# A minibinder on the helices and strand edge of Ca3427-like PBP 2

The binder covered a broad surface of the Ca3427-like PBP 2 domain-containing protein from Agaricomycetes, made up of aromatic-rich helices, an exposed strand edge and the adjoining loops. The starting design, a 70-residue minibinder, laid its second helix across the aromatic residues and paired its second strand with the target's. All structures and changes in binding described here were computed, not measured.

Target sequence: MPQRDSALTDPLISGIAKGSKAYKLVGSYVTTPLNWAVITGKSSPYNTISDLKGTTIGISRYGSGSQTMAYVMALQQGWPTSELKFQVNNDIRGLIDSVNDGSTSAFMWEWFTTKPFVDAGECRFIGSVPTPWPSWLIAAHPERAPAAELKPFLEALSGYVRVFDKPEKRAADDVAFIKDKFGYPEEDIKAWLKTVGYPQNCTEIPKQVILDTLSVLEKAGFIQRPSGGFDVGEFVNTDVVNLV

Starting binder: MSIREFKSKLSLEELMMMFLVAVALGEYEISSSSLDDYDSVDDLFDSDSDDEVPFAIVNSDHVFAVSRKK

Modelled complex:
Amino acid sequence: MPQRDSALTDPLISGIAKGSKAYKLVGSYVTTPLNWAVITGKSSPYNTISDLKGTTIGISRYGSGSQTMAYVMALQQGWPTSELKFQVNNDIRGLIDSVNDGSTSAFMWEWFTTKPFVDAGECRFIGSVPTPWPSWLIAAHPERAPAAELKPFLEALSGYVRVFDKPEKRAADDVAFIKDKFGYPEEDIKAWLKTVGYPQNCTEIPKQVILDTLSVLEKAGFIQRPSGGFDVGEFVNTDVVNLV
Amino acid sequence: MSIREFKSKLSLEELMMMFLVAVALGEYEISSSSLDDYDSVDDLFDSDSDDEVPFAIVNSDHVFAVSRKK
Repeated sequence: MPQRDSALTDPLISGIAKGSKAYKLVGSYVTTPLNWAVITGKSSPYNTISDLKGTTIGISRYGSGSQTMAYVMALQQGWPTSELKFQVNNDIRGLIDSVNDGSTSAFMWEWFTTKPFVDAGECRFIGSVPTPWPSWLIAAHPERAPAAELKPFLEALSGYVRVFDKPEKRAADDVAFIKDKFGYPEEDIKAWLKTVGYPQNCTEIPKQVILDTLSVLEKAGFIQRPSGGFDVGEFVNTDVVNLV
Repeated sequence: MSIREFKSKLSLEELMMMFLVAVALGEYEISSSSLDDYDSVDDLFDSDSDDEVPFAIVNSDHVFAVSRKK
């Protein structure tokens, strides 16, 4: 069976590296990694990530973040990525059911999204893998979103993010706000905030972030490096983004 | 969708994104979907609909499509 290259990516950077002209990067929102939990069945025999070698991993669909992160996990473990086996389970409920009926050994999903199911005893965490790239990027159509319209949006977003990201806000008002608005336990909010960093300016993207992401995608076999290297300027709208 | 329904379907990070955009940018509409709803990110931008998405905020598994209110 041929490997499904279209199913395996960080979607924005990988898409451009594979030749997409449908969009360009125009900013960043969360600069820190997204932490993906590795989750197994409540009564399964698996206790560590290394126990998963050679097993069948549950994914929501081919090309999903849950599949991409399984490849990232395999790279970190030194496993040949060609040996990964997948079962499509569609959604979070299907993923949980499959680790509990034993048809899959584990699946990966964002930590704080899955924590309520683990807390309820439906499944177990056995590890986590942070993304090797920023959690959130902003992309825009190259023609329908001209710089004159994007810049005010991005400056407004940056202004609100700067207020949120002040140390005194993060220590108190942000926790209280999230608890009041969304009802999460205070301890979970504090743990989440420790994992989340924001840029001072949403229009700044470090060149090295793009290059490091491309390096991981190349090592995982998702993209091929061109002979002259990647032109980072091709990934961004240079009228909007400050490559730093 | 009620806040209770949002909490059952979205992570805290996704809820914070929706809130910040809604508060910060009253001239824009935001919608939330899984990347599982698309064959590729290109599909977000290649719609033939009058409600074409001019830009999106994307992570590994989720999309916030942003468009002007009209």

Each variant was made from, and compared with, the best design at that point, called the parent sequence.

## Trp136 and the target's strand edge

The first change was E14Q, in the binder's second helix, where Glu14 had rested against the target's Trp136. When it was introduced into the parent sequence, predicted binding was left essentially unchanged. Gln14 lay against the same ring, suggesting that this contact did not need a negative charge. The change was not kept.

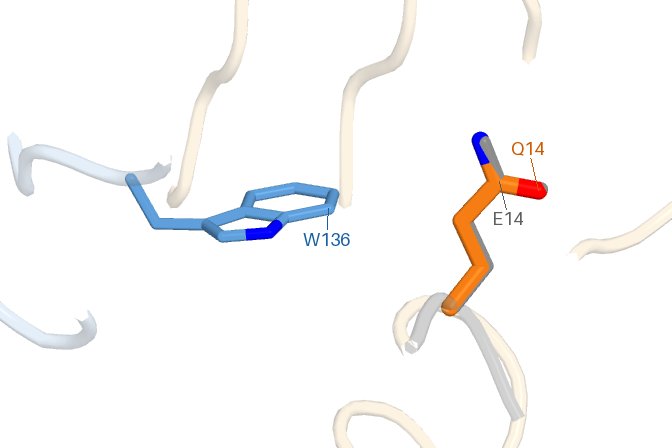
E14Q beside the target's Trp136, with the old side chain in gray, the new one in orange and target residues in blue. The close-ups each come from a single predicted structure, whose polar contacts are dashed; the description keeps to bonds found in a majority of the models.

F55L altered the binder's second strand, where Phe55 had contacted the target's Ala140, Leu150 and Phe153. With it present, the binder's modelled hold on the target stayed about the same. Leu55 retained those partners and reached Ile138, while the binder's His62 lost contact with the target's Trp136. An aromatic ring was apparently unnecessary at position 55, but the parent sequence stood.

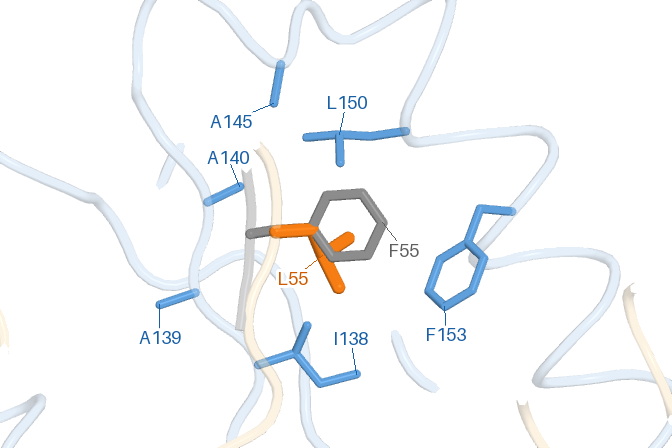
F55L among the target's Ile138, Ala140, Leu150 and Phe153.

The next variant combined D42H, V58M and N59F. Asp42 had hydrogen-bonded to the target's Ser20 and touched Ala22. Val58 had contacted the target's Leu12 and paired through its backbone with Leu137, and Asn59 had lain against Trp136. Given these changes, predicted binding dropped. The variant could not be placed reliably on the target and was discarded. A lost hydrogen bond or crowding beside the paired strand could have been responsible, but the effects could not be separated.

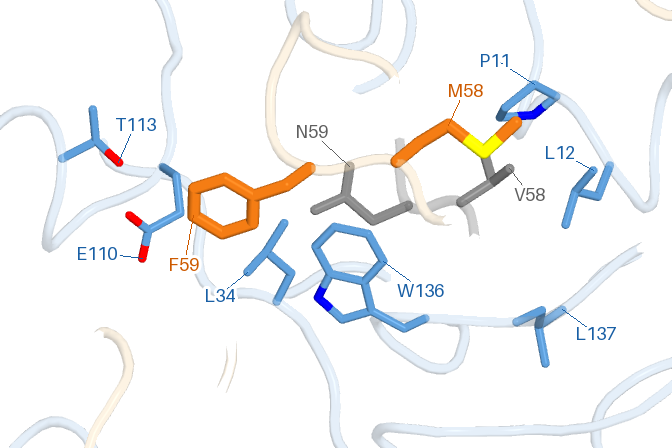
V58M and N59F, laid onto the earlier design's pose, near the target's Leu12, Leu34, Trp136 and Leu137.

## The aromatic surfaces around Phe182 and Trp136

K7L, M16I and A56L were made together. Lys7, in the binder's first helix, had touched the target's Phe182 and hydrogen-bonded to its backbone. Met16 had nestled among the target's Phe164, Phe177, Ile178, Phe182 and Trp192, while Ala56 had paired with the backbone of Ala139. The predicted result was a loss of binding, and the variant was set aside. Its position on the target was uncertain. Leucine cannot supply lysine's side-chain hydrogen bond, and branched isoleucine may have fitted the aromatic cluster less well than flexible methionine, though neither explanation was tested alone.

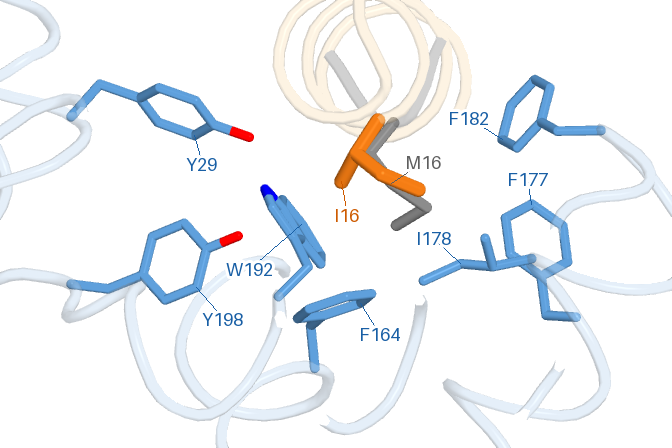
M16I with the target's Phe164, Phe177, Ile178, Phe182 and Trp192.

Another variant carried L10M, F19E and E52K. Leu10 had only grazed the target's Tyr184, Phe19 had lain against Phe177, Lys181 and Phe182, and Glu52 had formed a salt bridge with Arg144. When these changes entered the parent sequence, computed binding remained much as before. The backbone of Met10 hydrogen-bonded to Tyr184. Glu19 gave up Phe182 but formed a salt bridge with Lys181, and Lys52 still touched Arg144 without the charge pairing. Gains and losses may have cancelled, and none of the changes was kept.

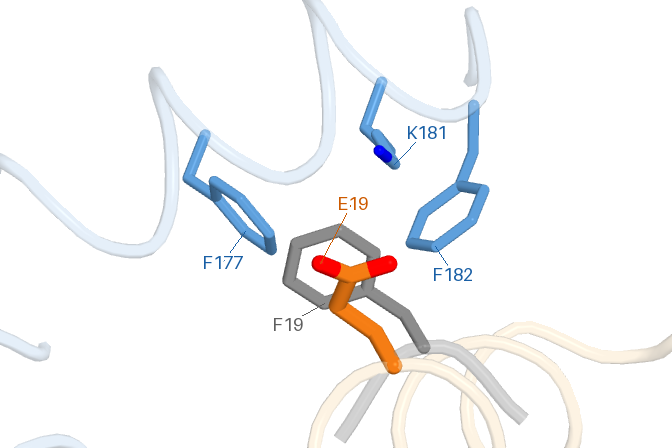
F19E beside the target's Phe177, Lys181 and Phe182.

F64E changed the binder's third strand, where Phe64 had leaned on the target's Trp136. With this change, the binder's hold was predicted to loosen. No dependable bound arrangement emerged, and Phe64 was retained. A carboxylate was probably a poor substitute for a ring against the broad face of tryptophan, and it may also have unsettled the binder's own fold.

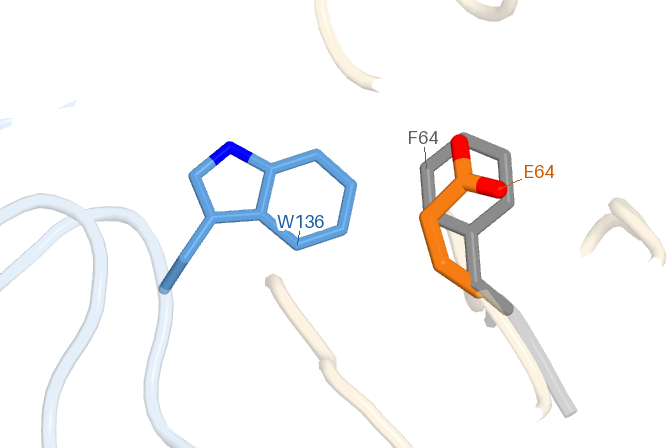
F64E next to the target's Trp136.

## The paired strand and the Arg144 loop

P54I lay at the start of the binder's second strand, where Pro54 had formed a backbone hydrogen bond with the target's His141. Given this change, predicted binding rose. Ile54 preserved that bond and added contact with Arg144. The binder also shifted: its Leu15 reached the target's Ile178 and its Met16 reached Tyr29 and Val30, while some contacts with Tyr184, Trp192 and Trp136 lapsed. Isoleucine favors strand geometry more than proline does, which may have helped the pairing settle. This variant became the parent sequence.

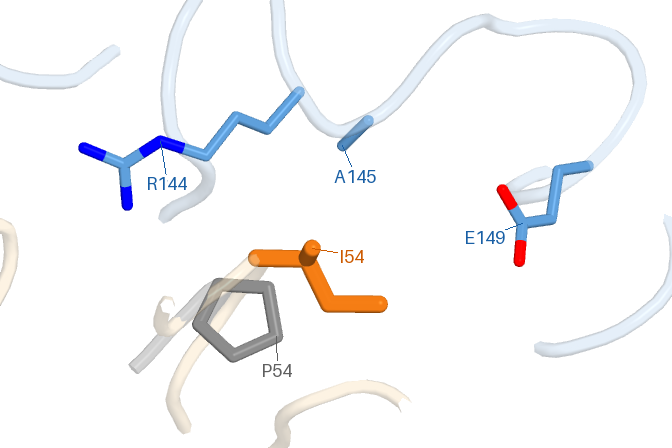
P54I near the target's Arg144, Ala145 and Glu149.

F45R, I54Q and I57K followed as one variant. Phe45, in the binder's third helix, had contacted the target's Tyr23, Ala139, Ala140 and His141, with a backbone hydrogen bond to Arg144. Ile54 had engaged His141 and Arg144, and Ile57 had sat against Tyr29, Trp136 and Ile138. The prediction was a large loss of binding. The model found no convincing placement, and the variant was dropped. Putting charged or polar groups in place of these hydrophobic side chains probably made them costly to bury, although no single change could be blamed.

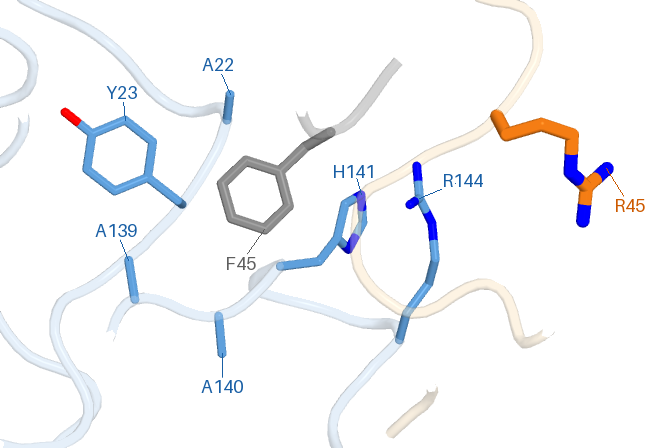
F45R, laid onto the earlier design's pose, near the target's Tyr23, Ala139, Ala140, His141 and Arg144.

## Tyr29, Tyr198 and the Phe153 surface

M17N changed a residue of the second helix that, in the current parent sequence, had no consistent contact with the target. When it was introduced, predicted binding improved greatly. Asn17 lay against the target's Tyr29, hydrogen-bonded to it through the binder's backbone, and formed another hydrogen bond with Tyr198.

The binder moved again. Its Ile3 met the target's Lys181 and Phe182, and its Lys7 bonded to the Phe182 backbone, while the contacts recently gained by Leu15 and Met16 disappeared. A short polar side chain seemed to suit this spot, perhaps by anchoring the helix between the tyrosines. M17N was carried forward.

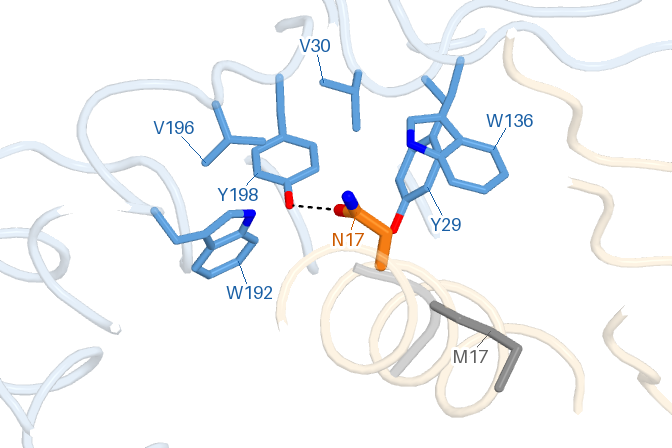
M17N near the target's Tyr29 and Tyr198, with the old binder laid onto the new pose.

F6L, V23L and F55A were introduced together. Phe6 had made no lasting contact, Val23 had touched the target's Tyr160, and Phe55 had contacted Ala140, Leu150 and Phe153. With these changes, the binder's hold was predicted to tighten. Leu6 likewise had no steady partner, Leu23 kept Tyr160, and Ala55 only brushed the target.

Elsewhere, the binder's Leu12, Leu20 and Val66 gained contacts with the target's Phe112, Val161 and Phe153, respectively, while its Ala24, Leu25 and Val53 each lost an interaction. The gain may have come from this resettling. Together with F55L, the result suggested that Phe55 was dispensable, without showing that alanine itself helped. All three changes joined the parent sequence.

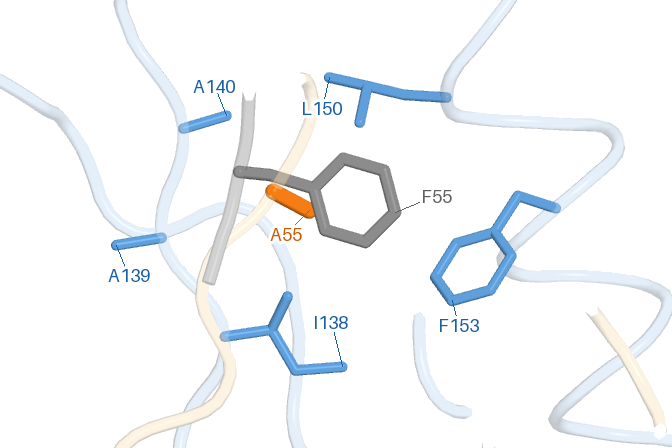
F55A with the target's Ile138, Ala139, Ala140, Leu150 and Phe153.

A56M altered the residue whose backbone had paired with the target's Ala139. Given this change, computed binding stayed level. Met56 made the same backbone bond. The binder's Tyr28 and Ile54 gained contact with the target's Phe153, while its Glu52 lost the salt bridge to Arg144. Position 56 seemed to contribute mainly through its backbone, which hinted that A56L need not have caused the earlier loss. Ala56 was retained.

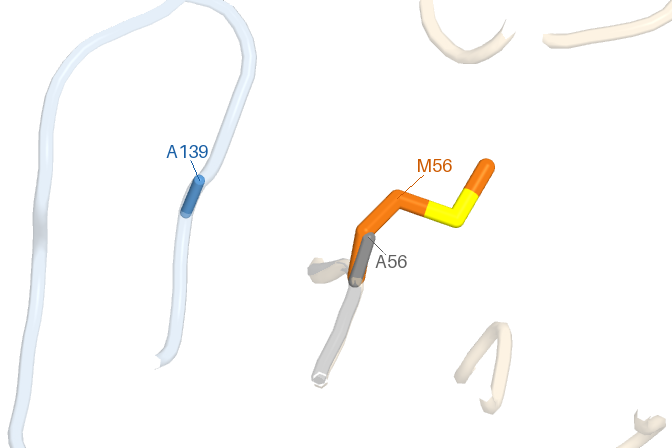
A56M opposite the target's Ala139.

## The binder's loops and the region around Glu110

The next variant combined Y28R, V41F and D61T. Tyr28 had lightly touched the target's Glu149 and Phe153, Val41 had contacted Tyr23, and Asp61 had lain against Trp36 and hydrogen-bonded to Trp109. The predicted outcome was a large loss, so the parent sequence stood. Arg28 formed a salt bridge with Glu149, and Phe41 spread over the target's Leu8, Pro11, Leu12 and Tyr23. However, Thr61 lacked the Trp109 bond, and the binder's Ser11 lost its contacts with the target's Glu110, Phe112 and Thr113. Those losses may have outweighed the additions, but the responsible change was not isolated.

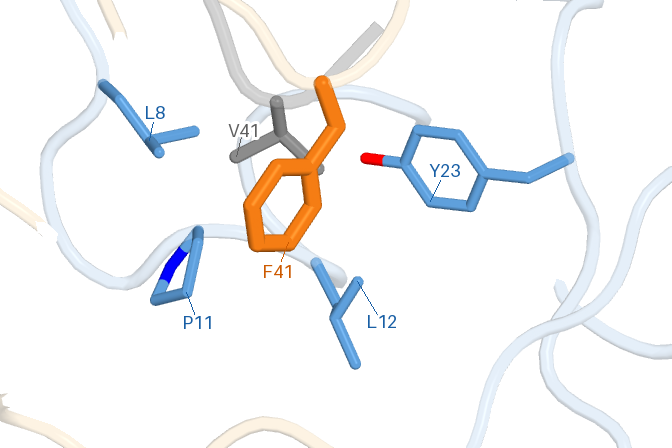
V41F among the target's Leu8, Pro11, Leu12 and Tyr23.

N59E changed the loop after the binder's second strand, where Asn59 had touched the target's Leu34 and Trp136. When it was introduced, predicted binding weakened sharply. Glu59 kept both partners and added Ser135, but the binder's Ser11 lost its hydrogen bond to the target's Glu110, and its Ser11 and Leu12 both left Phe112. An extra negative charge near Glu110 may have disturbed this region. Asn59 had also been replaced in an earlier weaker variant, consistent with a preference for a small, neutral residue. It was retained.

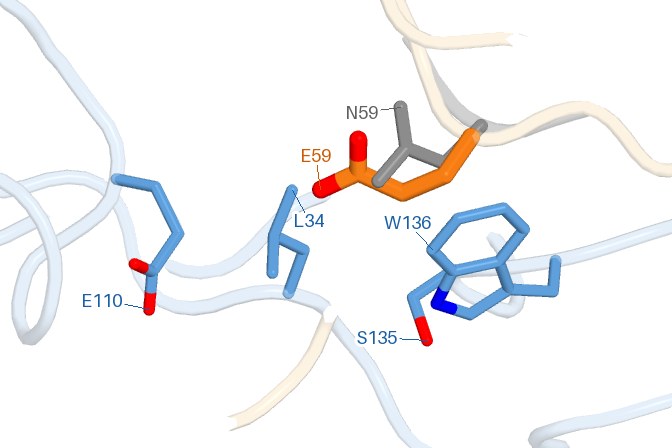
N59E near the target's Leu34, Glu110, Ser135 and Trp136.

I3V, N17L and D36S came together. Ile3 had contacted the target's Lys181 and Phe182, Asn17 had engaged Tyr29 and Tyr198, and Asp36 had hydrogen-bonded to the target's Ser60 and touched Arg61. With these changes, the binder's modelled hold loosened greatly, and the variant was discarded. Val3 kept only Phe182, and Ser36 had no steady partner. Leu17 retained Tyr29 and reached Trp136 but lost the Tyr198 bond, while the binder's Ser11 again lost its contacts. This fitted a preference for asparagine over methionine or leucine at position 17, although the other changes could have contributed.

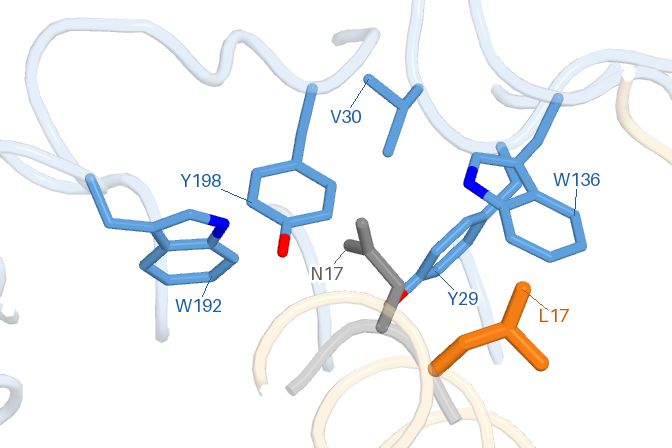
N17L among the target's Tyr29, Trp136 and Tyr198.

D39E lengthened an acidic loop residue that had made no consistent contact with the target. Given this change, predicted binding stayed about level. Glu39 found no regular partner either, and the binder's Glu52 lost some contact with the target's Arg144. The position probably contributed little directly, and the change was not kept.

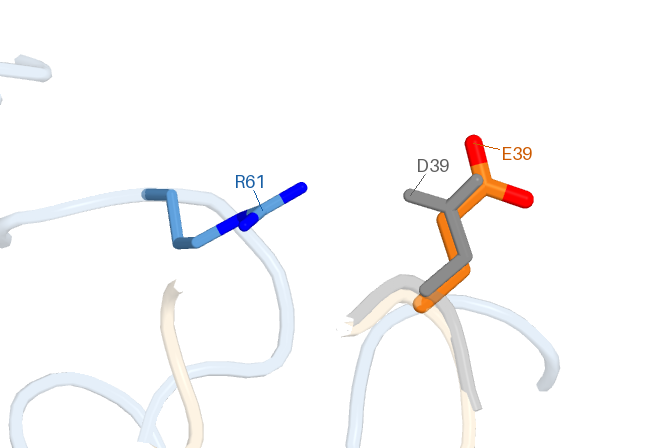
D39E with the target's Arg61.

## The interface as a whole

The best design overall carried F6L, M17N, V23L, P54I and F55A. It was predicted to bind far better than the starting design, with a confidently modelled interface.

Final binder: MSIRELKSKLSLEELMNMFLVALALGEYEISSSSLDDYDSVDDLFDSDSDDEVIAAIVNSDHVFAVSRKK

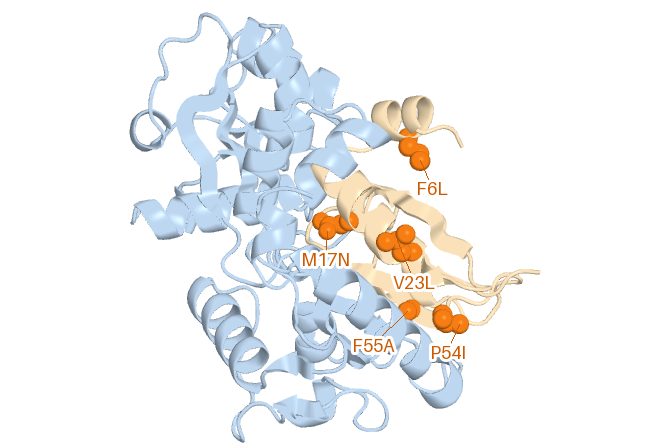
The final complex, with the target in pale blue, the binder in pale orange and side chains differing from the start as orange spheres.

The predictions favored a largely hydrophobic helix over the target's aromatic surface. The binder's Leu12, Leu15, Met16, Phe19 and Leu20 covered the region around Phe164, Phe177, Phe182 and Trp192, although Phe19 was replaced in one variant without a net cost. The clearest single preference was for small, polar Asn17 beside the target's Tyr29 and Tyr198.

Along the strand edge, the models favored isoleucine over proline at binder position 54, with backbone pairing from positions 56 and 58 to the target's Ala139 and Leu137. Phe64 appeared to need its nonpolar bulk against Trp136, as did Phe45 and Ile57 at their sites, on less direct evidence. Binder positions 14, 39, 55 and 56 tolerated the substitutions tried singly.

The predictions argued against glutamate at positions 59 and 64, and against losing the polar links from the binder's Ser11, Asn17, Asp36 and Asp61 to the target's Glu110, Tyr198, Ser60 and Trp109, respectively. Variants that gave up such links were predicted to bind much more weakly, even when they gained contacts elsewhere.